Refining a minibinder against spermidine N(1)-acetyltransferase

The starting design was a 64-residue helical minibinder. Its first helix lay against a helix of the target, spermidine N(1)-acetyltransferase from Janthinobacterium, while its C-terminal tail reached onto the target's strands. All structures and binding effects described here were computed, and none was tested experimentally.

Target sequence: MPDLDRIQLHPPASADLPALLAFELDNRAYFESWVTARAPSYYTAEAVAAAIERARHEREHDHAHQYLAKLDGQIIGRVNLTGVARPYFNKATLGYRIGEQFGGRGYATRIVALLLDEAFGALDLWRLEATARPQNLGSIAVMRRNGFHQYGRSEQAMRFQDAWSDLLYFERRNGTAPG

Starting design: SRYEQLDFKFKVYLPLLEKAAEEDPELKKVVERIKEKGIPAYAELSEEEFELLKQFYREHSLEN

Structure prediction before any mutation:
Amino acid sequence: MPDLDRIQLHPPASADLPALLAFELDNRAYFESWVTARAPSYYTAEAVAAAIERARHEREHDHAHQYLAKLDGQIIGRVNLTGVARPYFNKATLGYRIGEQFGGRGYATRIVALLLDEAFGALDLWRLEATARPQNLGSIAVMRRNGFHQYGRSEQAMRFQDAWSDLLYFERRNGTAPG
Amino acid sequence: SRYEQLDFKFKVYLPLLEKAAEEDPELKKVVERIKEKGIPAYAELSEEEFELLKQFYREHSLEN
């Protein structure tokens, strides 16, 4: 299906504010079923504007790199590199979200592949980390399809809703980077 | 510096922090101290006071 070839990653910009807020509102309940909820105040134009400016600043200083995934101009997900640590580790943490209506179509796998091209290309990172709860079979599959392998498991590592959940730790190295 | 990065977030989120502080007296104390002293205030914050800020930023993050 050629729609995978039309997916693009774009840094969030001020012009994205209405579409990004709508995406967050439309998927709020879905995301809260999988990840820790954001504050109610996050779901406002003011909070999303602040988050866009924070993302711009973090990118400018190479602390984090946020992207919107767009298909034909429509936001379908978000993907990011956080916790950039240079030069000794030369690593970052990968995270992503895909809108509910775009699940099960290979879009998440493609979005992560596009981010890897950025991370190992222009950003010249050596190692990426990612985490997933054991119950999140979709995320685990996305990581494995993109060449991550599990290197650890922390028992009862995070509070999720009313229970403590294990957390799986995944990593991938740049196959073309020296050392 | 670490404190300069924290201060950038403070400035970007200040209007939202001020609204949240109306409902949280402990957060209000932290917000007002940083407004008064600037970056030196961060060296004076307790672990609990840092956690109020960190929780706020976590709850408003684009991170996944």
């Amino acid at each position: 299906m050629p729609d995978l070839d039309r997916i693009q990653l774009h840094p969030p910009a001020s012009a994205d504010l209405p579409a990004l807020l709508a995406f967050e509102l439309d998927n709020r309940a879905y995301f809260e079923s999988w990840v820790t909820a954001r504050a109610p105040s996050y779901y406002t134009a003011e909070a999303v504007a602040a988050a866009i400016e924070r993302a711009r600043h973090e990118r400018e200083h190479d602390h984090a790199h946020q992207y919107l995934a767009k298909l034909d101009g429509q936001i379908i997900g978000r993907v990011n590199l956080t916790g950039v640590a240079r030069p000794y580790f030369n690593k970052a943490t990968l995270g992503y979200r895909i809108g509910e209506q775009f699940g099960g179509r290979g879009y998440a796998t493609r979005i992560v592949a596009l981010l890897l091209d950025e991370a190992f290309g222009a950003l010249d990172l050596w190692r990426l980390e990612a985490t997933a709860r054991p119950q999140n079979l979709g995320s685990i599959a996305v990581m494995r399809r993109n060449g991550f392998h599990q290197y650890g498991r922390s028992e009862q590592a995070m509070r999720f809703q009313d229970a403590w959940s294990d957390l799986l730790y995944f990593e991938r190295r740049n196959g073309t980077a020296p050392g | 510096s670490r404190y300069e990065q924290l201060d950038f977030k403070f400035k970007v989120y200040l209007p939202l922090l001020e609204k949240a502080a109306e409902e949280d007296p402990e957060l209000k104390k932290v917000v007002e101290r940083i407004k008064e002293k600037g970056i030196p205030a961060y060296a004076e914050l307790s672990e609990e006071e840092f956690e109020l800020l960190k929780q706020f930023y976590r709850e408003h993050s684009l991170e996944n």

Each new design was made from the best so far, the incumbent, and compared with it. Replacements always refer to the binder.

The first design changed Asn64 to Tyr. This terminal asparagine had rested on target Gly95 and Tyr96 and hydrogen-bonded to Arg97. Here the replacement lowered predicted binding. Tyrosine kept those partners and added target Arg38 and Arg78, so the contacts did not explain the decline.

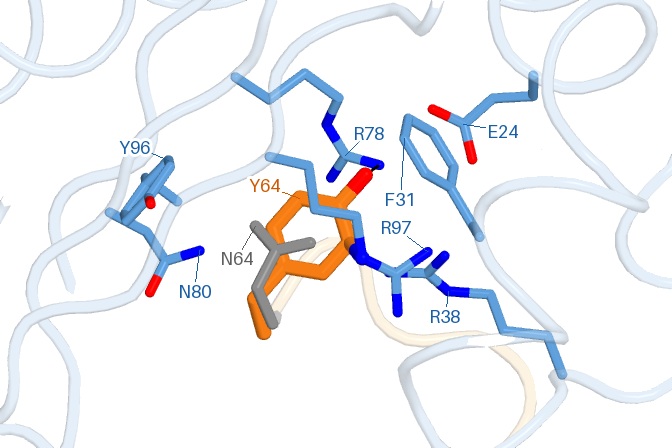
Asn64 to Tyr near target Arg38, Arg78 and Arg97, with the old side chain gray, the new one orange and target residues blue. Each close-up shows one of several predicted models, with close polar atoms joined by dashes; the description keeps to bonds found in a majority of the models.

The next design changed Asn64 to Trp and Glu59 to Val. Glu59, in the fourth helix, had touched target Ala39 and shared a backbone hydrogen bond with it. Predicted binding was greatly weakened, and the binder could not be placed reliably. Tryptophan's bulk or valine's poor helix propensity might have been responsible.

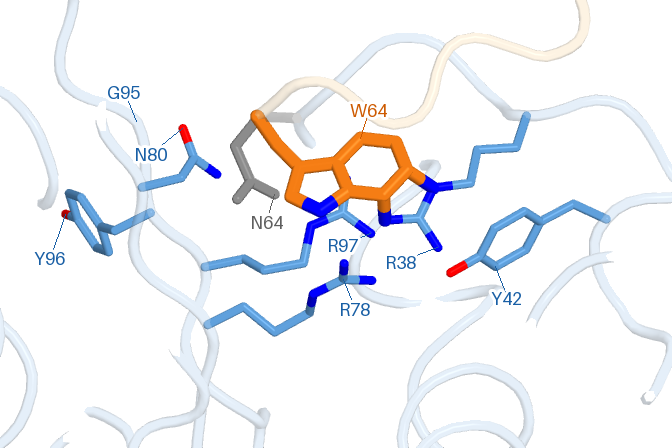
Asn64 to Trp near target Arg38, Tyr96 and Arg97.

Glu63 to Leu was then paired with Asn64 to Gln. Glu63 had lain against target Thr82, with a backbone hydrogen bond to Arg38. This variant, set against the incumbent, was a far weaker predicted binder, with no dependable binding mode. Either replacement could have upset the tail's polar contacts.

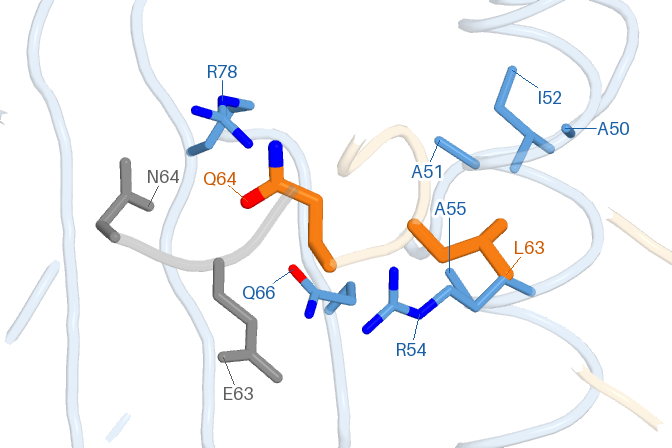
Glu63 to Leu and Asn64 to Gln, overlaid on the incumbent's pose, with target Arg54, Gln66 and Arg78.

His60, in the fourth helix, hydrogen-bonded to target Ser41 and leaned on Tyr42. Changing His60 to Met brought a steep decline in predicted binding and left the pose uncertain. Methionine probably could not substitute for a compact, polar ring.

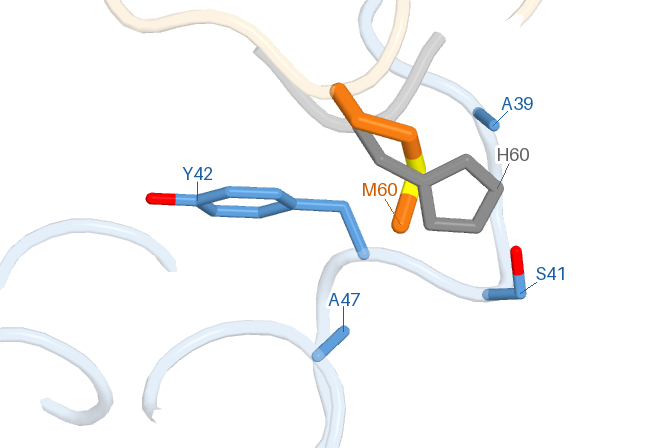
His60 to Met near target Ser41 and Tyr42.

In the first helix, Gln5 touched and hydrogen-bonded to target His63. Here Gln5 to Glu raised predicted binding, and this design became the incumbent. Glutamate still touched target His63 but bonded to target His57, suggesting that a carboxylate suited this pair of histidines.

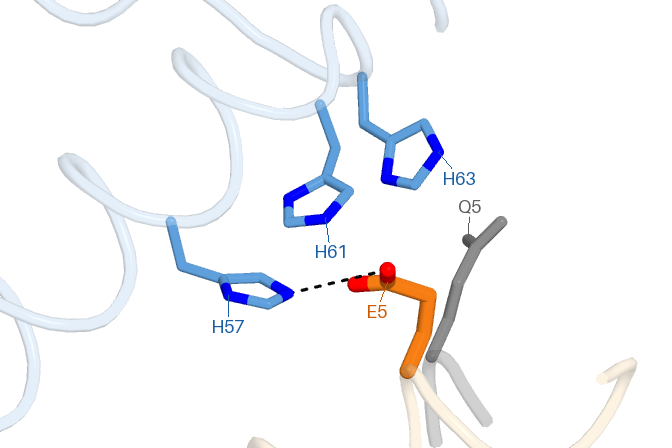
Gln5 to Glu near target His57, His61 and His63.

Next came Leu62 to Ile. This tail leucine had contacted target Ala51 and Arg78, forming a backbone hydrogen bond with the latter. The prediction was for much weaker binding. Isoleucine touched target Arg38, Tyr42, Gln66 and Arg78 but lost Ala51 and the hydrogen bond. Branching closer to the backbone probably shifted the tail.

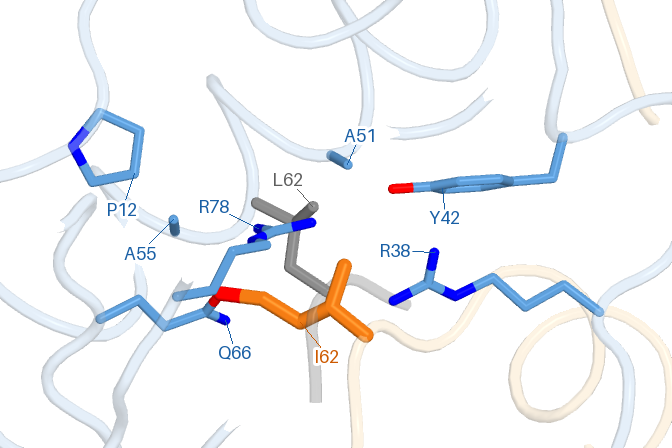
Leu62 to Ile near target Tyr42, Ala51 and Arg78.

Glu63, which sat near the like charge of target Glu58 as well as touching Thr82, was shortened to Asp. The variant was a stronger predicted binder and became the incumbent. Aspartate kept the existing contacts and added a hydrogen bond to target Gln66, which its shorter side chain seemed better placed to make.

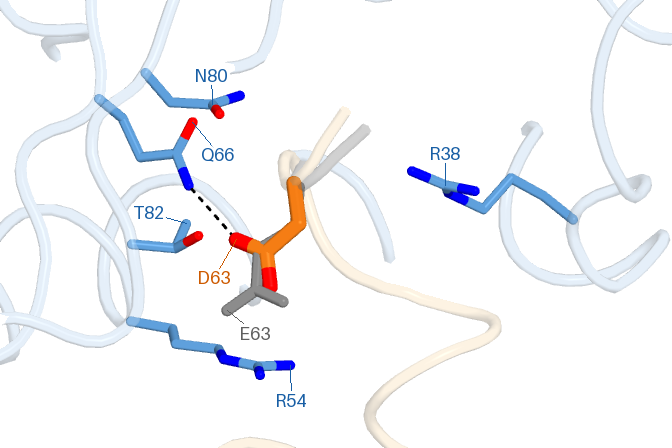
Glu63 to Asp near target Arg38, Gln66 and Thr82.

Phe8 lay against target Glu53 and His57. Changing Phe8 to Tyr produced no real shift in predicted binding, and the incumbent stayed. Tyrosine remained on target His57 and hydrogen-bonded to Glu53, perhaps only replacing bonds to water.

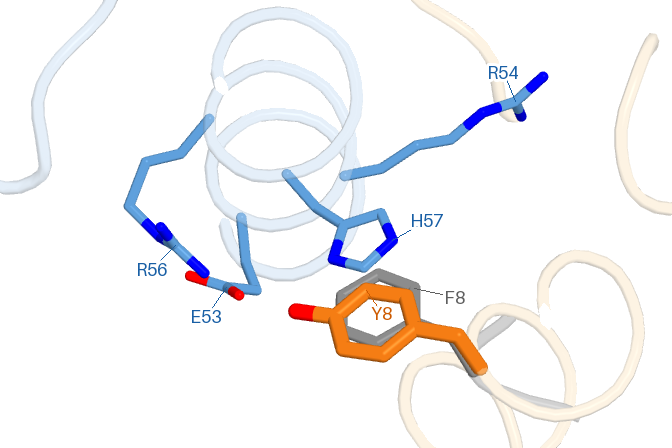
Phe8 to Tyr near target Glu53 and His57.

Another design combined Leu16 to Glu with Lys19 to Gln. Leu16 had covered target Glu46 and Ala47, and Lys19 had formed a salt bridge with that glutamate. Here the pair sharply lowered predicted binding, leaving no trustworthy pose. Placing an acid beside target Glu46 while removing its positive partner was plausibly costly, although neither replacement was isolated.

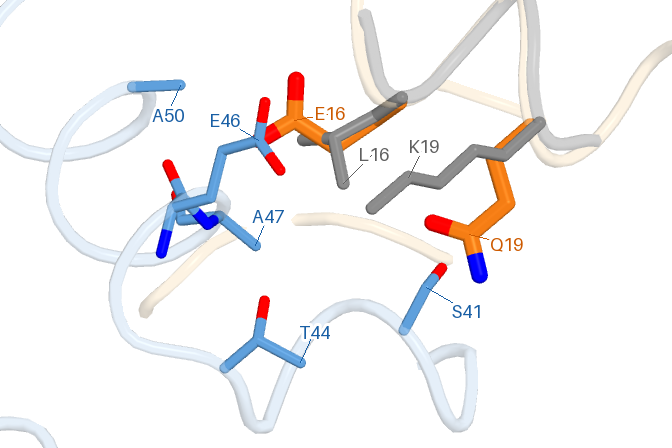
Leu16 to Glu and Lys19 to Gln, overlaid on the incumbent's pose, with target Glu46 and Ala47.

Asp63 to Gly removed the side chain that met target Gln66 and Thr82. Binding was predicted to weaken. Glycine only grazed the target, and the neighboring Leu62 lost a backbone hydrogen bond to target Asn80. Both lost contacts and added flexibility probably contributed.

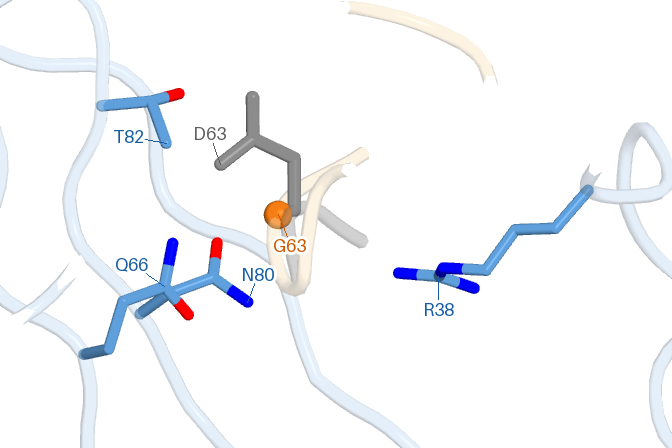
Asp63 to Gly near target Gln66, Asn80 and Thr82.

Leu62 was then changed to Arg. In the incumbent it touched target Ala51, Gln66 and Arg78, with backbone hydrogen bonds to Arg78 and Asn80. This variant was a far weaker predicted binder. Arginine lay against target Gln66, Asn80 and Thr82 without either bond, and binder Asp63 lost its hydrogen bonds too. As with isoleucine, the contact with target Ala51 disappeared, suggesting that the site needed leucine's shape as well as its nonpolar character.

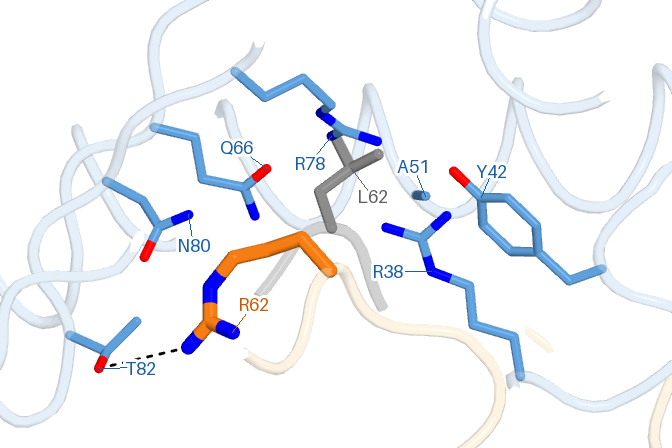
Leu62 to Arg near target Ala51, Gln66 and Arg78.

Lys9 had pressed against target Arg54, bringing two positive charges together, while Leu16 still covered target Glu46 and Ala47. Introducing Lys9 to Leu together with Leu16 to Val improved predicted binding, and both were carried forward. Each new residue kept its predecessor's partners. Relief of charge repulsion was a plausible reason, but the gain could not be assigned to either replacement alone.

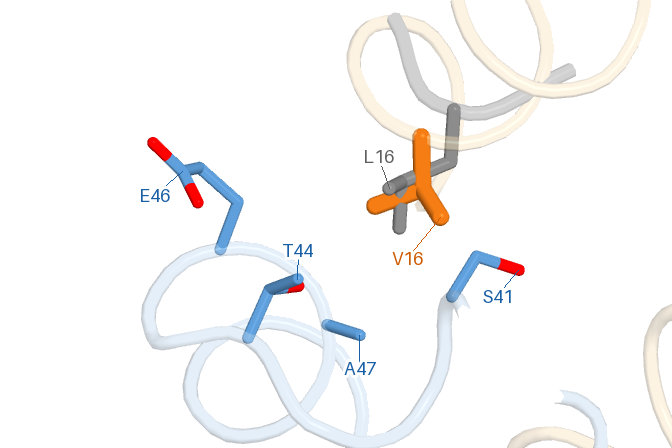
Leu16 to Val near target Glu46 and Ala47.

Asn64 to Tyr was tried again on this incumbent, where asparagine touched target Asn80, Gly95, Tyr96 and Arg97 and hydrogen-bonded to the last. Here predicted binding held steady, and asparagine was retained. Tyrosine moved to target Thr36, Ala37 and Arg38, with a backbone hydrogen bond to Arg97. Its effect apparently depended on the surrounding design, though it helped in neither setting.

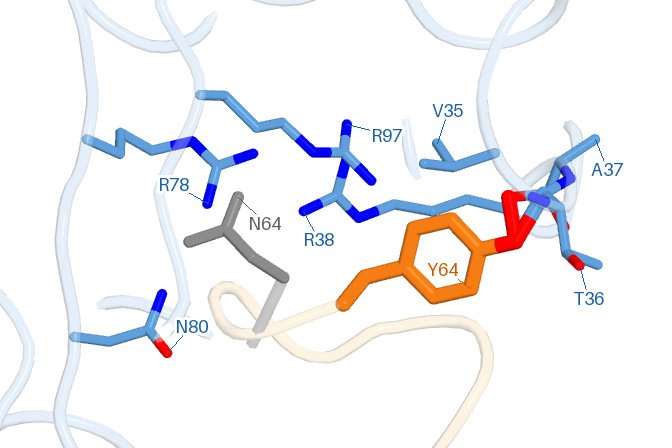
Asn64 to Tyr near target Thr36, Ala37, Arg38 and Arg97.

Tyr13, which spanned target Ala50 and Arg54, was changed to Ile. Predicted binding was weakened relative to the incumbent. Isoleucine reached only Ala50, so the ring's contact with the arginine probably mattered.

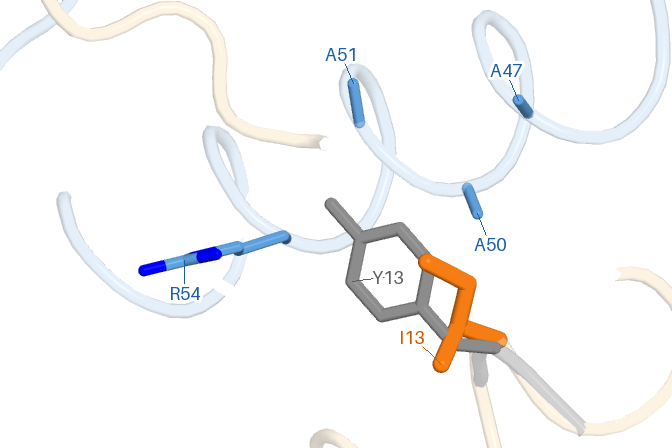
Tyr13 to Ile near target Ala50 and Arg54.

His60 to Tyr altered the ring beside target Ser41 and Tyr42. The variant was expected to bind far more weakly. Tyrosine kept the hydrogen bond and also touched target Ala39 and Ala47, while binder Glu59 lost its contact with Ala39. These changes hardly explained so large a decline, but together with the methionine result they suggested a close fit for histidine.

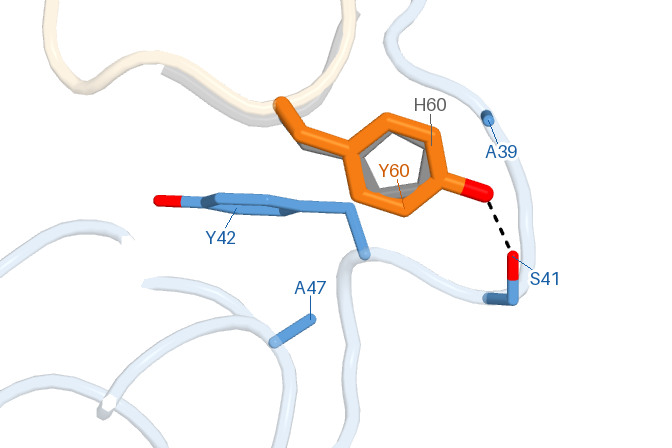
His60 to Tyr near target Ala39, Ser41, Tyr42 and Ala47.

Val16 sat on target Glu46 and Ala47. Trimming Val16 to Ala gave no appreciable change in predicted binding, and valine stayed. Alanine touched both residues, implying that little bulk was needed here.

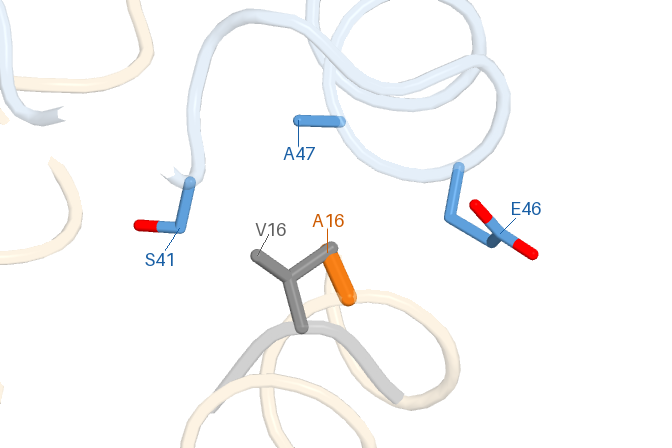
Val16 to Ala near target Glu46 and Ala47.

Lys19, which by now had no persistent contact with the target, was changed to Glu. Here the charge reversal lowered predicted binding. Glutamate made no lasting contact either, but longer-range repulsion from target Glu46, the lysine's former partner, could have accounted for the loss.

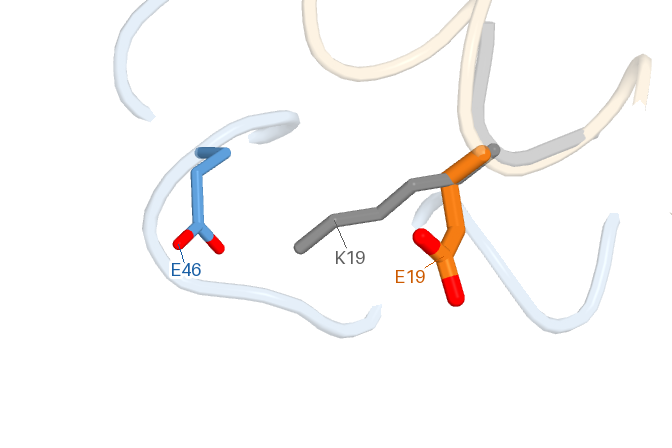
Lys19 to Glu with target Glu46.

Glu5 to Asp was combined with Leu9 to Ile. Glu5 had hydrogen-bonded to target His57, and Leu9 had rested on target Arg54. Predicted binding was essentially unchanged, so the incumbent stood. Both contacts survived, suggesting that these sites tolerated similar side chains, at least in combination.

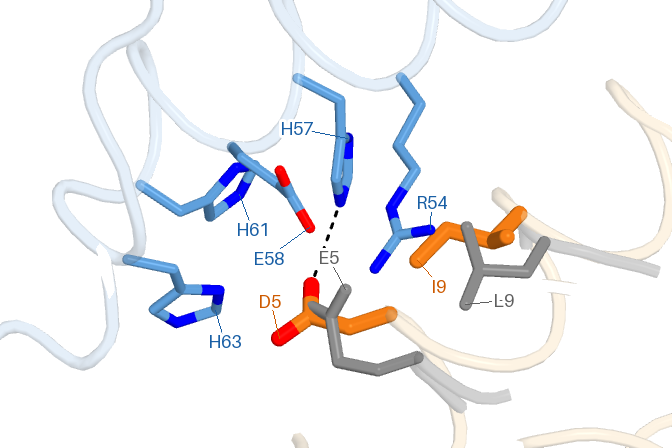
Glu5 to Asp and Leu9 to Ile near target Arg54 and His57.

The best design overall carried Gln5 to Glu, Lys9 to Leu, Leu16 to Val and Glu63 to Asp. It was predicted to bind far better than the starting design, with a confidently modeled interface.

Final design: SRYEELDFLFKVYLPVLEKAAEEDPELKKVVERIKEKGIPAYAELSEEEFELLKQFYREHSLDN

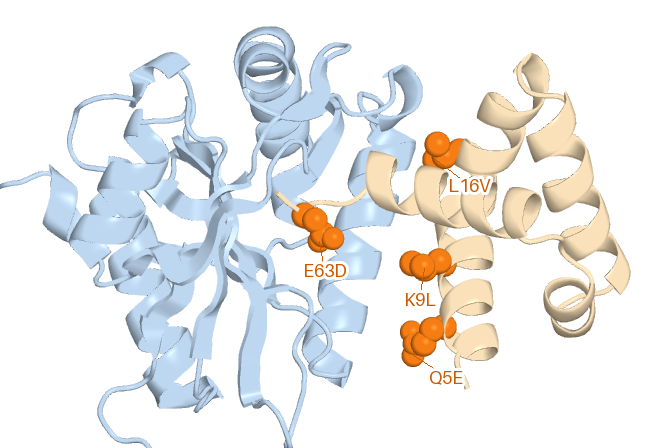
The final complex, with the target pale blue, the binder pale orange and side chains that differ from the start as orange spheres.

Along the binder's first helix, the predictions favored an acid at position 5 facing target His57, an aromatic ring at 8, and tyrosine at 13 across target Ala50 and Arg54. The best design also had nonpolar residues at 9 and 16, where leucine met target Arg54 and valine, or equally alanine, met target Glu46 and Ala47. Acids at 16 or 19, near that glutamate, appeared only in designs with weaker predicted binding.

The C-terminal end was more exacting. There the predictions favored histidine at 60 against target Ser41 and Tyr42, leucine at 62 reaching target Ala51 with its backbone bonded to Arg78 and Asn80, and aspartate at 63 bonded to target Gln66. Nothing tried at 64 surpassed asparagine beside target Arg97. The predictions argued against glycine at 63 and against bulkier or differently branched residues at 60 and 62, even when these touched more of the target.